The target is a DUSAM domain-containing protein from Archangiaceae.

Target sequence: MDDRQQLAALALRVQQGYALELADDLRALLRRTAPTAALSEAETEEALKNPEGAEALMGMILSRFREAQSRFLHSMYRMTSLRDAGDLEGARQQMRDVLAVELVPQYRRMAEEQLRGLDGPAPES

Starting binder sequence: DKVEILRLLVPKQIEEIREFAEEYKDDGNKKALKKVLKFLFKQNIPDIKDFYKDNKDEISKEEVEEALSELEKVVKKLA

The two are predicted to dock like this:
């Protein structure tokens, strides 16, 4: 969480023209953060061979989280709309569609939590 | 560093909230939009009050109040 915020702030500084320095602190940050974005150790170490690779890795990590958030929020909107309209199976499918493609563990867990919330005790009339 | 996180990331997070709300503004399901915006606010924006409390020597009260007011304004207008 704090590591990703540090990485995002650094990326904004680079966008403003700050030169990225591939020092030990940045290497450690990228090694800690890459697996949380579902990147392998091999991909991480290949990227860390030079500063251009490290910058690309930083962009990939942040892009995966940005895409995961966008995918989840759009699906949550559709799920909520379908649930409120009485279509519980349609609502469940929205989160299943997330799980079919999402690799980022945090967002997979969030989709699973939404499914569990839909599978609670059914109201009886 | 924590002050820099607040000054760099909170405006970016506000922009993301505005972009999402603009996409669904005319769709007509304001209840769903409001629920998603509250979730986005809670998930992606640190608890700015606790952040200020922990960093009040480095962050002015006015900076925190301005950031909180802007976020609340965006959420209320669109939810």
């Amino acid at each position: 969480m704090d590591d990703r915020q540090q990485l995002a702030a650094l990326a904004l500084r680079v966008q403003q023209g700050y030169a990225l320095e591939l020092a030990d602190d940045l290497r450690a940050l990228l090694r800690r953060t890459a697996p949380t974005a579902a990147l392998s150790e091999a991909e991480t170490e290949e990227a860390l061979k030079n500063p251009e690779g490290a910058e690309a890795l930083m962009g990939m990590i942040l892009s995966r989280f940005r895409e995961a958030q966008s995918r989840f929020l759009h699906s949550m909107y559709r799920m909520t709309s379908l649930r409120d309209a009485g279509d519980l199976e349609g609502a469940r499918q929205q989160m299943r569609d997330v799980l079919a493609v999402e690799l980022v563990p945090q967002y997979r867990r969030m989709a699973e939590e939404q499914l569990r919330g839909l599978d609670g005790p059914a109201p009886e009339s | 560093d924590k002050v820099e996180i607040l000054r760099l990331l909170v405006p970016k997070q506000i922009e993301e909230i505005r972009e999402f709300a603009e996409e669904y503004k005319d769709d007509g399901n304001k209840k769903a939009l409001k629920k998603v915006l509250k979730f986005l606010f809670k998930q992606n924006i640190p608890d700015i009050k606790d952040f200020y409390k922990d960093n009040k020597d480095e962050i002015s009260k006015e900076e925190v109040e301005e950031a909180l007011s802007e976020l609340e304004k965006v959420v209320k207008k669109l939810a």

Every structure and binding outcome here is computed, and none has been measured.

## Step 1: Positions 24, 32 and 39

Problem: The starting binder is the first baseline. Its Tyr24 rests on the target's His74 and Tyr77, its Ala32 on Tyr77 and Thr80, and its Phe39 on Phe72, Leu73, Met76 and Met110. What do the swaps Y24R, A32L and F39V do?

Solution: Predicted affinity falls sharply, and no reliable complex emerges. Losing two aromatic rings while enlarging a small contact residue may spoil the fit, though no single swap can be blamed.

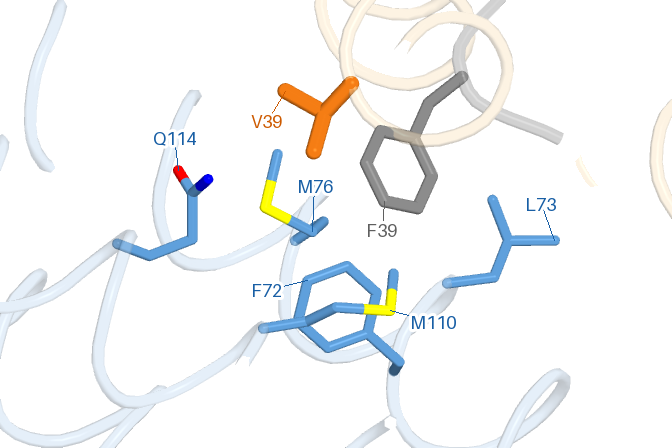
F39V near the target's Phe72, Leu73, Met76 and Met110, with the old side chain gray, the new one orange and target residues blue. The close-ups each come from a single predicted structure, whose polar contacts are dashed; the text follows the consensus of the predictions, so the two can differ.

## Step 2: Positions 8 and 24

Problem: On the binder's first helix, Leu8 lies against the target's Arg13, and Tyr24 against its His74 and Tyr77. Can histidines serve instead, through L8H and Y24H?

Solution: Predicted affinity is lower, and the binder's placement is uncertain. Histidine, more polar than leucine and smaller than tyrosine, may cover these surfaces less well.

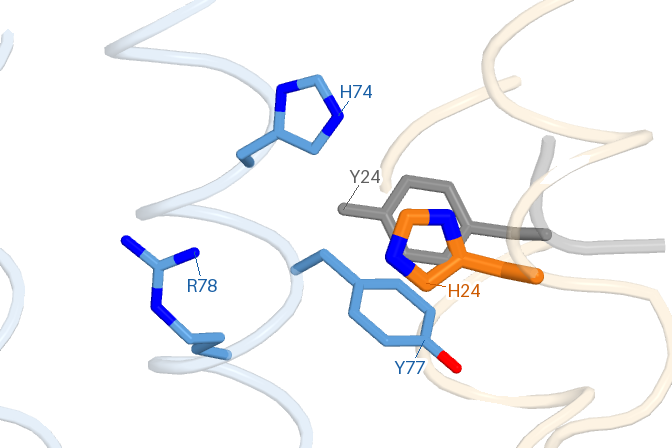
Y24H beside the target's His74, Tyr77 and Arg78.

## Step 3: Positions 12 and 51

Problem: The binder's Lys12 only grazes the target's Leu12, while Phe51, on the binder's third helix, has no lasting contact. How do K12V and F51I fare?

Solution: The pair is expected to enhance affinity, and both swaps enter the baseline. Val12 packs against the target's Leu12, Ile51 reaches its Met1, and the binder's Leu33 now meets its Tyr77. Valine plausibly suits a leucine neighbour better than charged lysine does, but either swap could supply the gain.

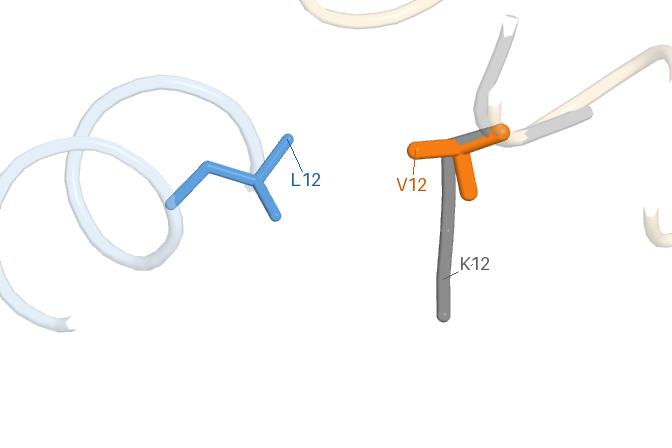
K12V next to the target's Leu12.

## Step 4: Positions 8 and 50

Problem: The binder's Leu8 contacts the target's Arg13, while its Asp50 has no regular partner. What follows from L8H with D50K?

Solution: Predicted affinity drops. His8 lies on the target's Leu12, the binder's Leu9 loses the target's Ala9, and Lys50 finds no partner. A polar ring may fit this patch poorly, although the charge reversal could also matter.

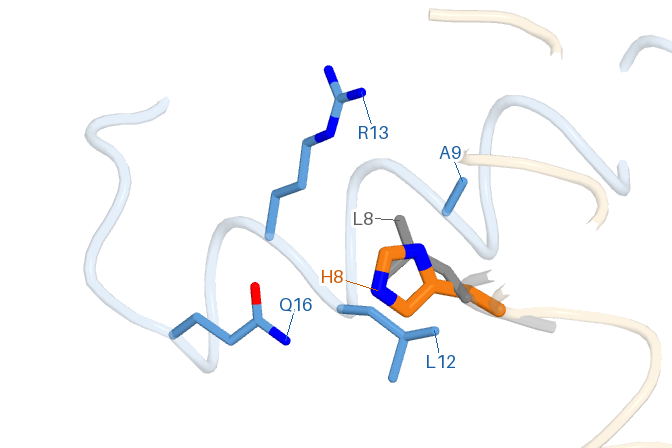
L8H among the target's Ala9, Leu12, Arg13 and Gln16.

## Step 5: Positions 4 and 33

Problem: The binder's Glu4 forms a salt bridge with the target's Arg13, and Leu33, on the binder's second helix, touches the target's Tyr77. What is the effect of E4S and L33G?

Solution: Predicted affinity is much lower, with no dependable binding mode. Serine cannot supply the salt bridge, and glycine both removes a packing side chain and tends to loosen helices. Either could account for the loss.

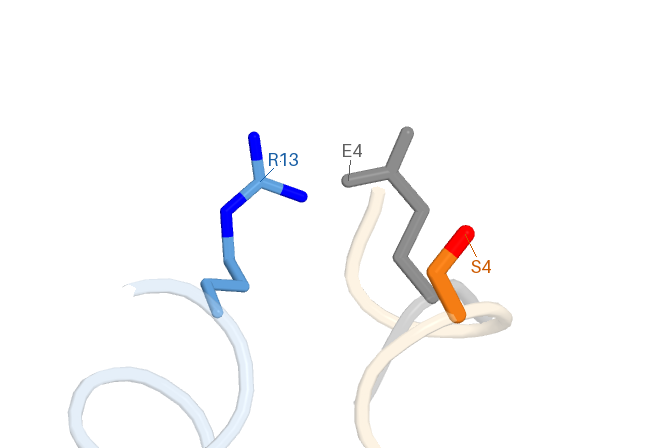
E4S near the target's Arg13.

## Step 6: Positions 12 and 20

Problem: The binder's Val12 sits on the target's Leu12, and its Phe20 covers the target's Leu73 and His74. Where do V12I and F20V lead?

Solution: They are expected to reduce affinity. Ile12 keeps its partner, but Val20 scarcely reaches the target's Leu73, and the binder's Leu9 loses the target's Ala8 and Ala9. Valine may be too short to replace the ring's contacts.

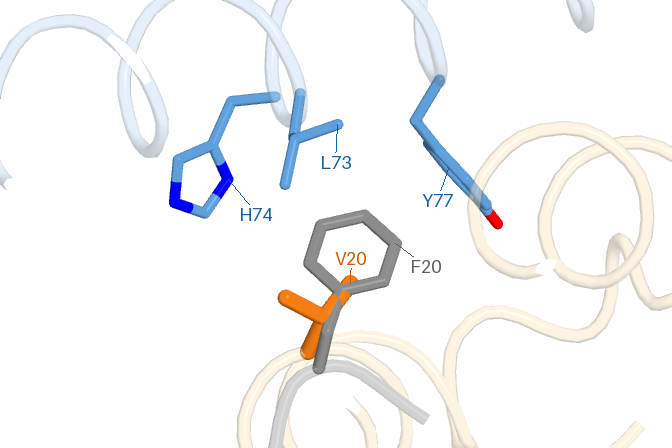
F20V with the target's Leu73, His74 and Tyr77.

## Step 7: Positions 23 and 36

Problem: The binder's Glu23 touches and hydrogen-bonds to the target's His74, while its Val36 nestles against the target's Leu73, Met76 and Tyr77. What about E23T and V36W?

Solution: Predicted affinity falls steeply, and the complex cannot be placed reliably. Tryptophan probably crowds a site that valine already fills, and threonine may fall short of the histidine.

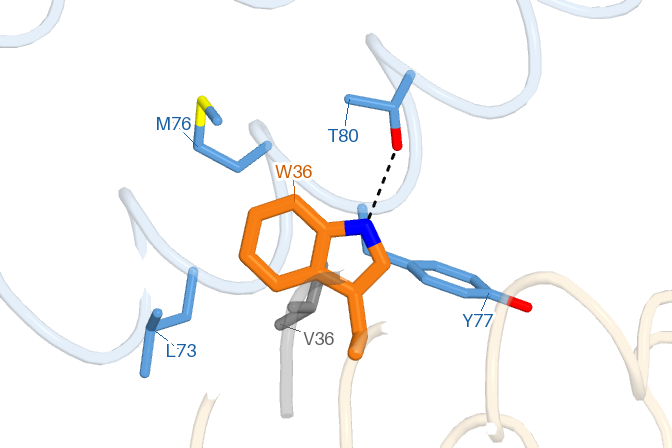
V36W amid the target's Leu73, Met76, Tyr77 and Thr80.

## Step 8: Positions 42 and 43

Problem: On the binder's second helix, Lys42 has no stable contact and Gln43 just brushes the target's Gln106. Do K42N and Q43M change anything?

Solution: Predicted affinity is essentially unchanged, so the baseline stays. Asn42 remains unengaged, and Met43 packs on the target's Tyr107 and Met110, but the binder's Phe39 loses the target's Leu73. The gain and loss may cancel.

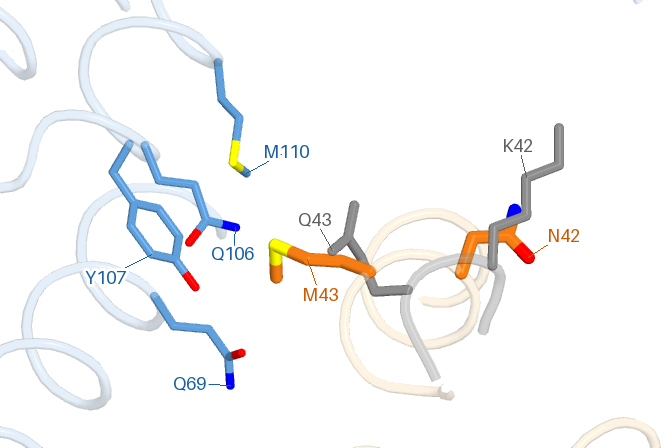
Q43M and K42N near the target's Gln69, Gln106, Tyr107 and Met110.

## Step 9: Positions 8, 24 and 40

Problem: The binder's Leu8 meets the target's Arg13, its Tyr24 meets His74 and Tyr77, and its Leu40 meets Leu73. How does it respond to L8V, Y24R and L40K?

Solution: Predicted affinity is lower. Val8 touches the target's Leu12. Arg24 and Lys40 keep the old partners and add hydrogen bonds to the target's His74 and Gln69 respectively, while the binder's Glu23 stops packing on that histidine. The new bonds may not repay the cost of partly burying two charges.

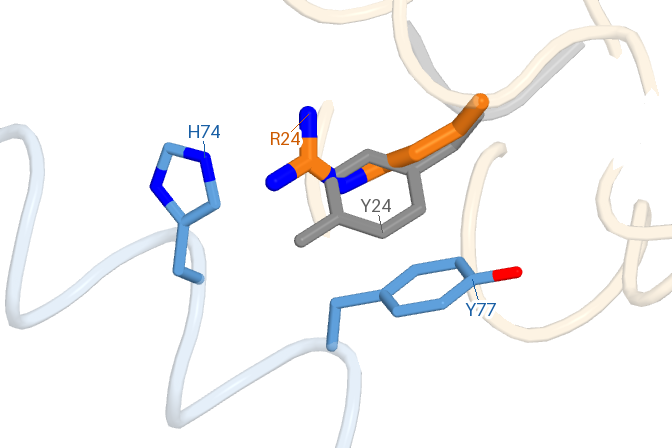
Y24R beside the target's His74 and Tyr77.

## Step 10: Positions 20, 39 and 40

Problem: The binder's Phe20, Phe39 and Leu40 all touch the target's Leu73. Phe20 also reaches the target's His74, and Phe39 its Phe72, Met76 and Met110. What comes of F20Q, F39L and L40V?

Solution: Predicted affinity rises greatly, and all three swaps join the baseline. Gln20 hydrogen-bonds to the target's Gln69 and packs on its Ser70. Leu39 keeps the target's Phe72 and Met76, and Val40 keeps its Leu73.

The binder's Glu4, Ile5 and Leu8 gain packing on the target's Arg13, Gln5 and Leu12 respectively. Its Leu9 loses the target's Ala9, and its Glu23 and Asp47 lose hydrogen bonds to the target's His74 and Gln5. Less bulk around Leu73 may let the helices settle better, with glutamine matching the polar residues nearby, but the swaps' separate shares are unknown.

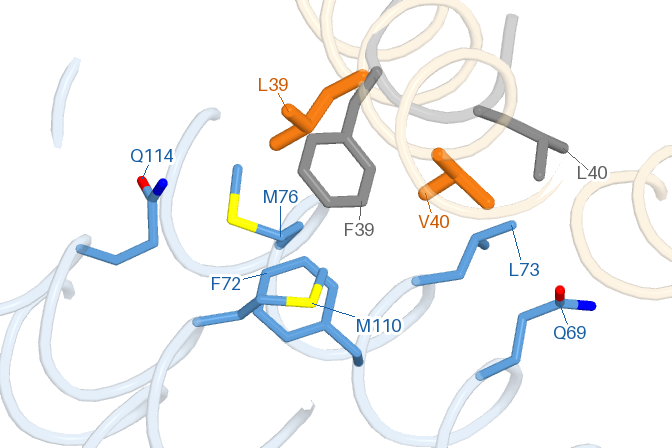
F39L and L40V against the target's Gln69, Phe72, Leu73 and Met76.

## Step 11: Positions 20 and 24

Problem: The binder's Gln20 engages the target's Gln69 and Ser70. Its Tyr24 now spans the target's Leu73, His74 and Tyr77, hydrogen-bonding to the histidine. What happens with Q20F and Y24H?

Solution: These swaps are expected to reduce affinity greatly, and no trustworthy pose results. Phenylalanine cannot make glutamine's hydrogen bond, and histidine may not stretch across tyrosine's footprint.

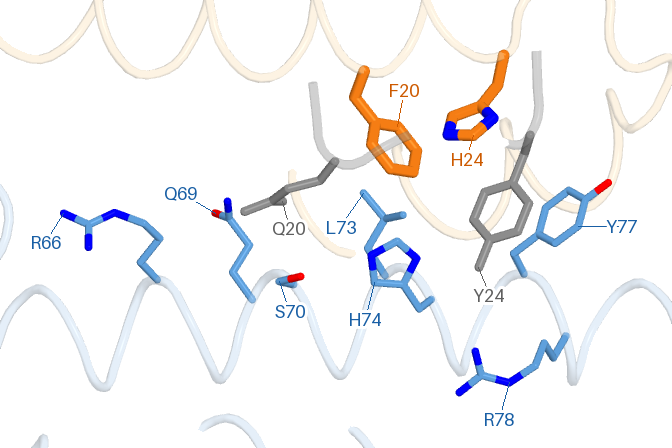
Q20F and Y24H, overlaid on the baseline's pose, near the target's Gln69, Ser70, His74 and Tyr77.

## Step 12: Positions 16, 17 and 32

Problem: The binder's Glu16 skims the target's Arg66, its Ile17 packs on Gln69, and its Ala32 on Tyr77 and Thr80. How do E16K, I17V and A32L play out?

Solution: Predicted affinity is far lower, and the docking is unresolved. Lysine may repel the arginine, valine shortens a contact residue, and leucine may not fit in alanine's space.

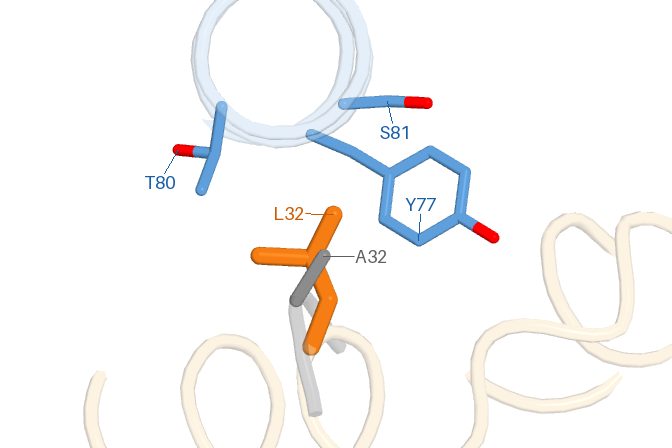
A32L by the target's Tyr77, Thr80 and Ser81.

## Step 13: Positions 27, 33 and 35

Problem: The binder's loop residue Asp27 hydrogen-bonds to the target's Tyr77, which both it and Leu33 pack against. The binder's Lys35 lies near the target's Arg83, also positive. What do D27V, L33F and K35V bring?

Solution: A large fall in predicted affinity follows, without a credible complex. Any relief of repulsion may be outweighed by the lost hydrogen bond or by crowding around the tyrosine.

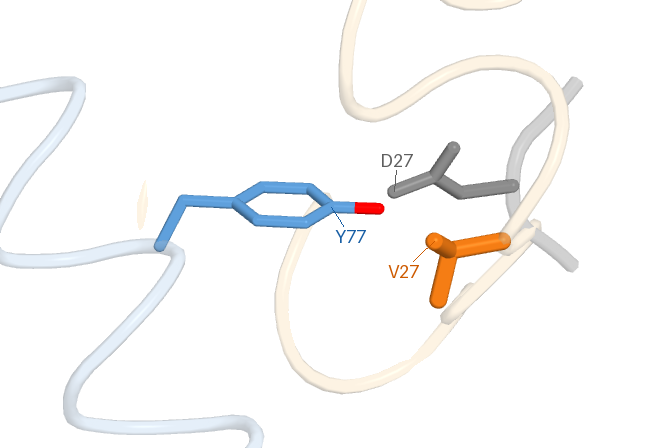
D27V next to the target's Tyr77.

## Step 14: Positions 24 and 50

Problem: The binder's Tyr24 lies across the target's Leu73, His74 and Tyr77, while its Asp50 has no steady partner. What results from Y24H with D50K?

Solution: Predicted affinity falls a long way, and the pose is uncertain. Because only position 24 contacts the target, the smaller ring is the likelier cause, though an effect of Lys50 cannot be excluded.

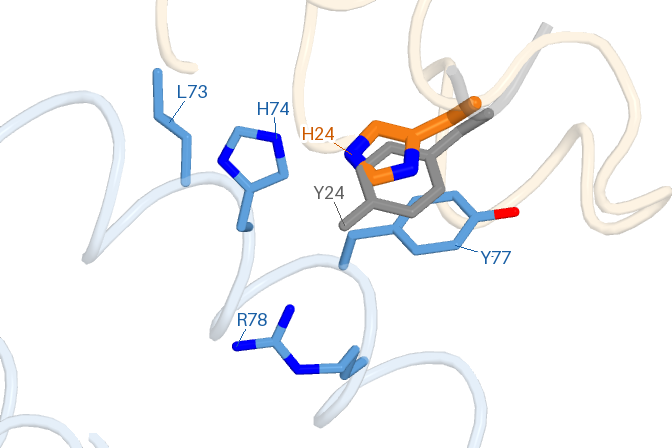
Y24H with the target's Leu73, His74, Tyr77 and Arg78.

## Step 15: Positions 20 and 29

Problem: The binder's Gln20 hydrogen-bonds to the target's Gln69. In the binder's loop, Asn29 touches the target's Tyr77 and hydrogen-bonds to its Ser81. How do Q20F and N29D compare?

Solution: Predicted affinity is much lower. Phe20 packs on the target's Leu73, His74 and Tyr77, and Asp29 keeps the Ser81 bond while adding a backbone hydrogen bond with Tyr77. Other contacts appear too, but the binder's Glu4, Leu8 and Ile17 lose packing on the target's Arg13, Leu12 and Gln69. The ring may unsettle the first helix, or the new charge may be costly to bury.

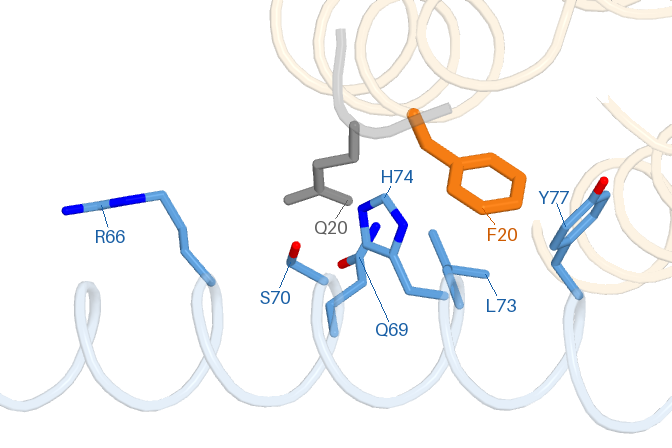
Q20F near the target's Gln69, Ser70, Leu73, His74 and Tyr77.

## Step 16: Positions 9 and 16

Problem: The binder's Leu9 fits against the target's Gln5, Ala8 and Leu12, and its Glu16 lightly touches the target's Arg66. What do the aromatic swaps L9F and E16Y do?

Solution: They are expected to reduce affinity substantially, and no clear binding mode appears. The rings may be too bulky for this helix face, and tyrosine also removes a negative charge near the arginine.

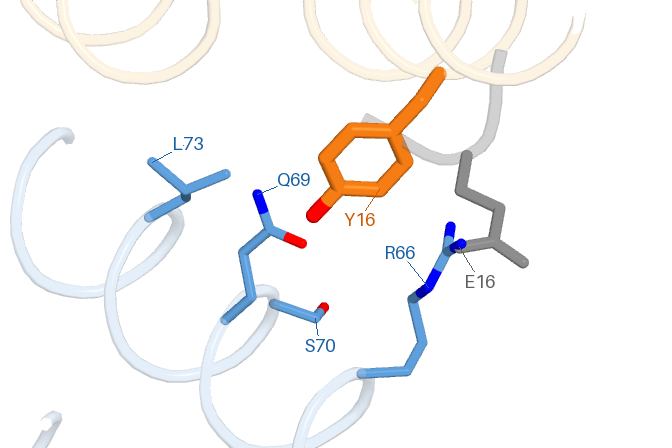
E16Y beside the target's Arg66, Gln69, Ser70 and Leu73.

## Step 17: Positions 35 and 46

Problem: The binder's Lys35 sits near the target's like-charged Arg83, and its loop residue Pro46 rests on the target's Gln5. What is the outcome of K35T and P46Q?

Solution: Predicted affinity drops steeply, leaving the binder's position in doubt. Proline may hold the loop in shape, and threonine is a poorer helix former than lysine. Removing the like charge does not compensate.

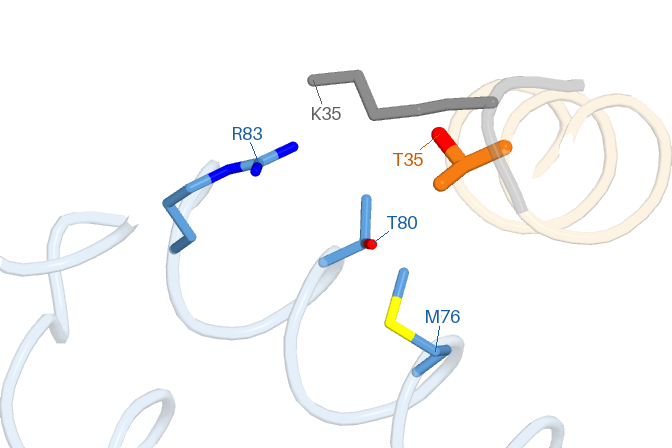
K35T near the target's Met76, Thr80 and Arg83.

## Step 18: Positions 23 and 24

Problem: The binder's Glu23 and Tyr24 both pack on the target's His74. Tyr24 also hydrogen-bonds to it and reaches the target's Leu73 and Tyr77. What follows E23K and Y24V?

Solution: Predicted affinity is far lower, and the binder shifts. Lys23 hardly meets the histidine, while Val24 still touches the target's His74 and Tyr77 but loses Leu73 and the hydrogen bond. The binder's Glu16 gains packing on the target's Arg66, but its Asp27 loses the bond to Tyr77. The large tyrosine ring probably helps anchor this end.

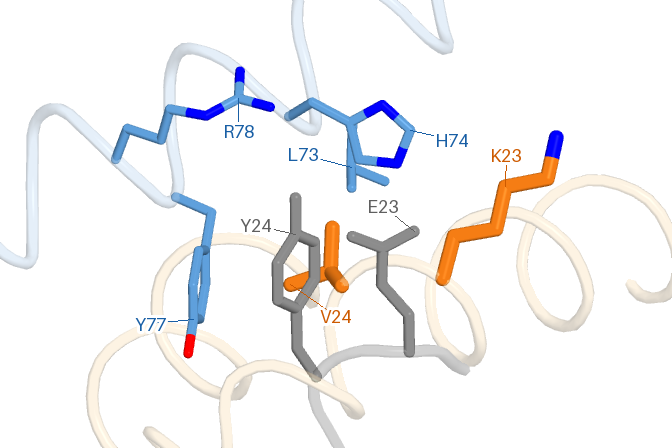
Y24V and E23K with the target's Leu73, His74, Tyr77 and Arg78.

## Step 19: Positions 23, 32 and 35

Problem: The binder's Glu23 touches the target's His74, its Ala32 lies on Tyr77 and Thr80, and its Lys35 is near Arg83. How do E23L, A32D and K35G fare?

Solution: Predicted affinity falls sharply, with no convincing complex. Aspartate may bury a charge in a tight spot, glycine may weaken the helix, and leucine removes a polar neighbour of the histidine.

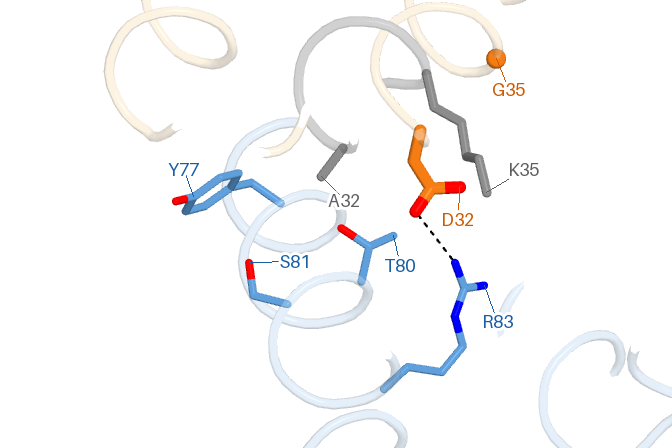
A32D and K35G by the target's Tyr77, Thr80, Ser81 and Arg83.

## What the predictions favor

The best design is the baseline from step 10, carrying K12V, F20Q, F39L, L40V and F51I. Its predicted affinity is much higher than the starting binder's, and its interface is modelled with confidence.

Final binder sequence: DKVEILRLLVPVQIEEIREQAEEYKDDGNKKALKKVLKLVFKQNIPDIKDIYKDNKDEISKEEVEEALSELEKVVKKLA

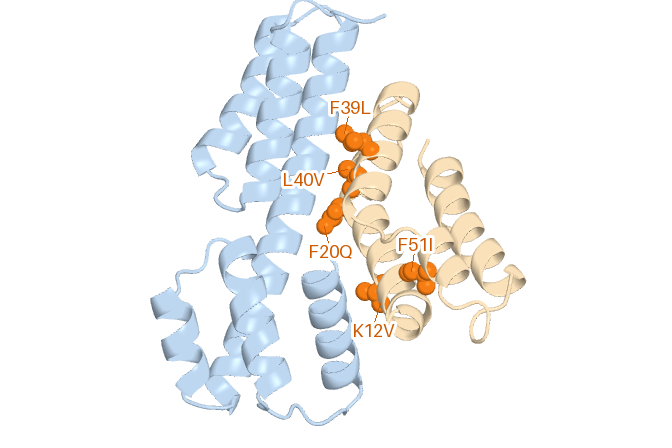
The whole final complex, with the target pale blue, the binder pale orange and the side chains that differ from the start as orange spheres.

Because swaps always came in groups, preferences at single positions are inferences. Against the target's Phe72, Leu73, Met76 and Tyr77, the predictions favor modest nonpolar side chains: the binder's Leu33, Val36, Leu39 and Val40, with a small Ala32. Its Tyr24 supplies a broad ring and a hydrogen bond to the target's His74, and every variant replacing it has lower predicted affinity.

Around this core, the predictions favor matched polar partners: the binder's Gln20 with the target's Gln69, Asp27 with Tyr77, and Asn29 with Ser81. At the other end, the binder's Leu8, Leu9 and Val12 cover the target's Leu12, while its Glu4 pairs with the target's Arg13.

The predictions disfavor extra bulk at binder positions 9, 32 and 36, histidine at 8, new charges at 24, 32 and 40, glycine in the second helix, and loss of the loop's Pro46. Added contacts alone do not ensure higher predicted affinity, and neither does removing the like charge at binder position 35.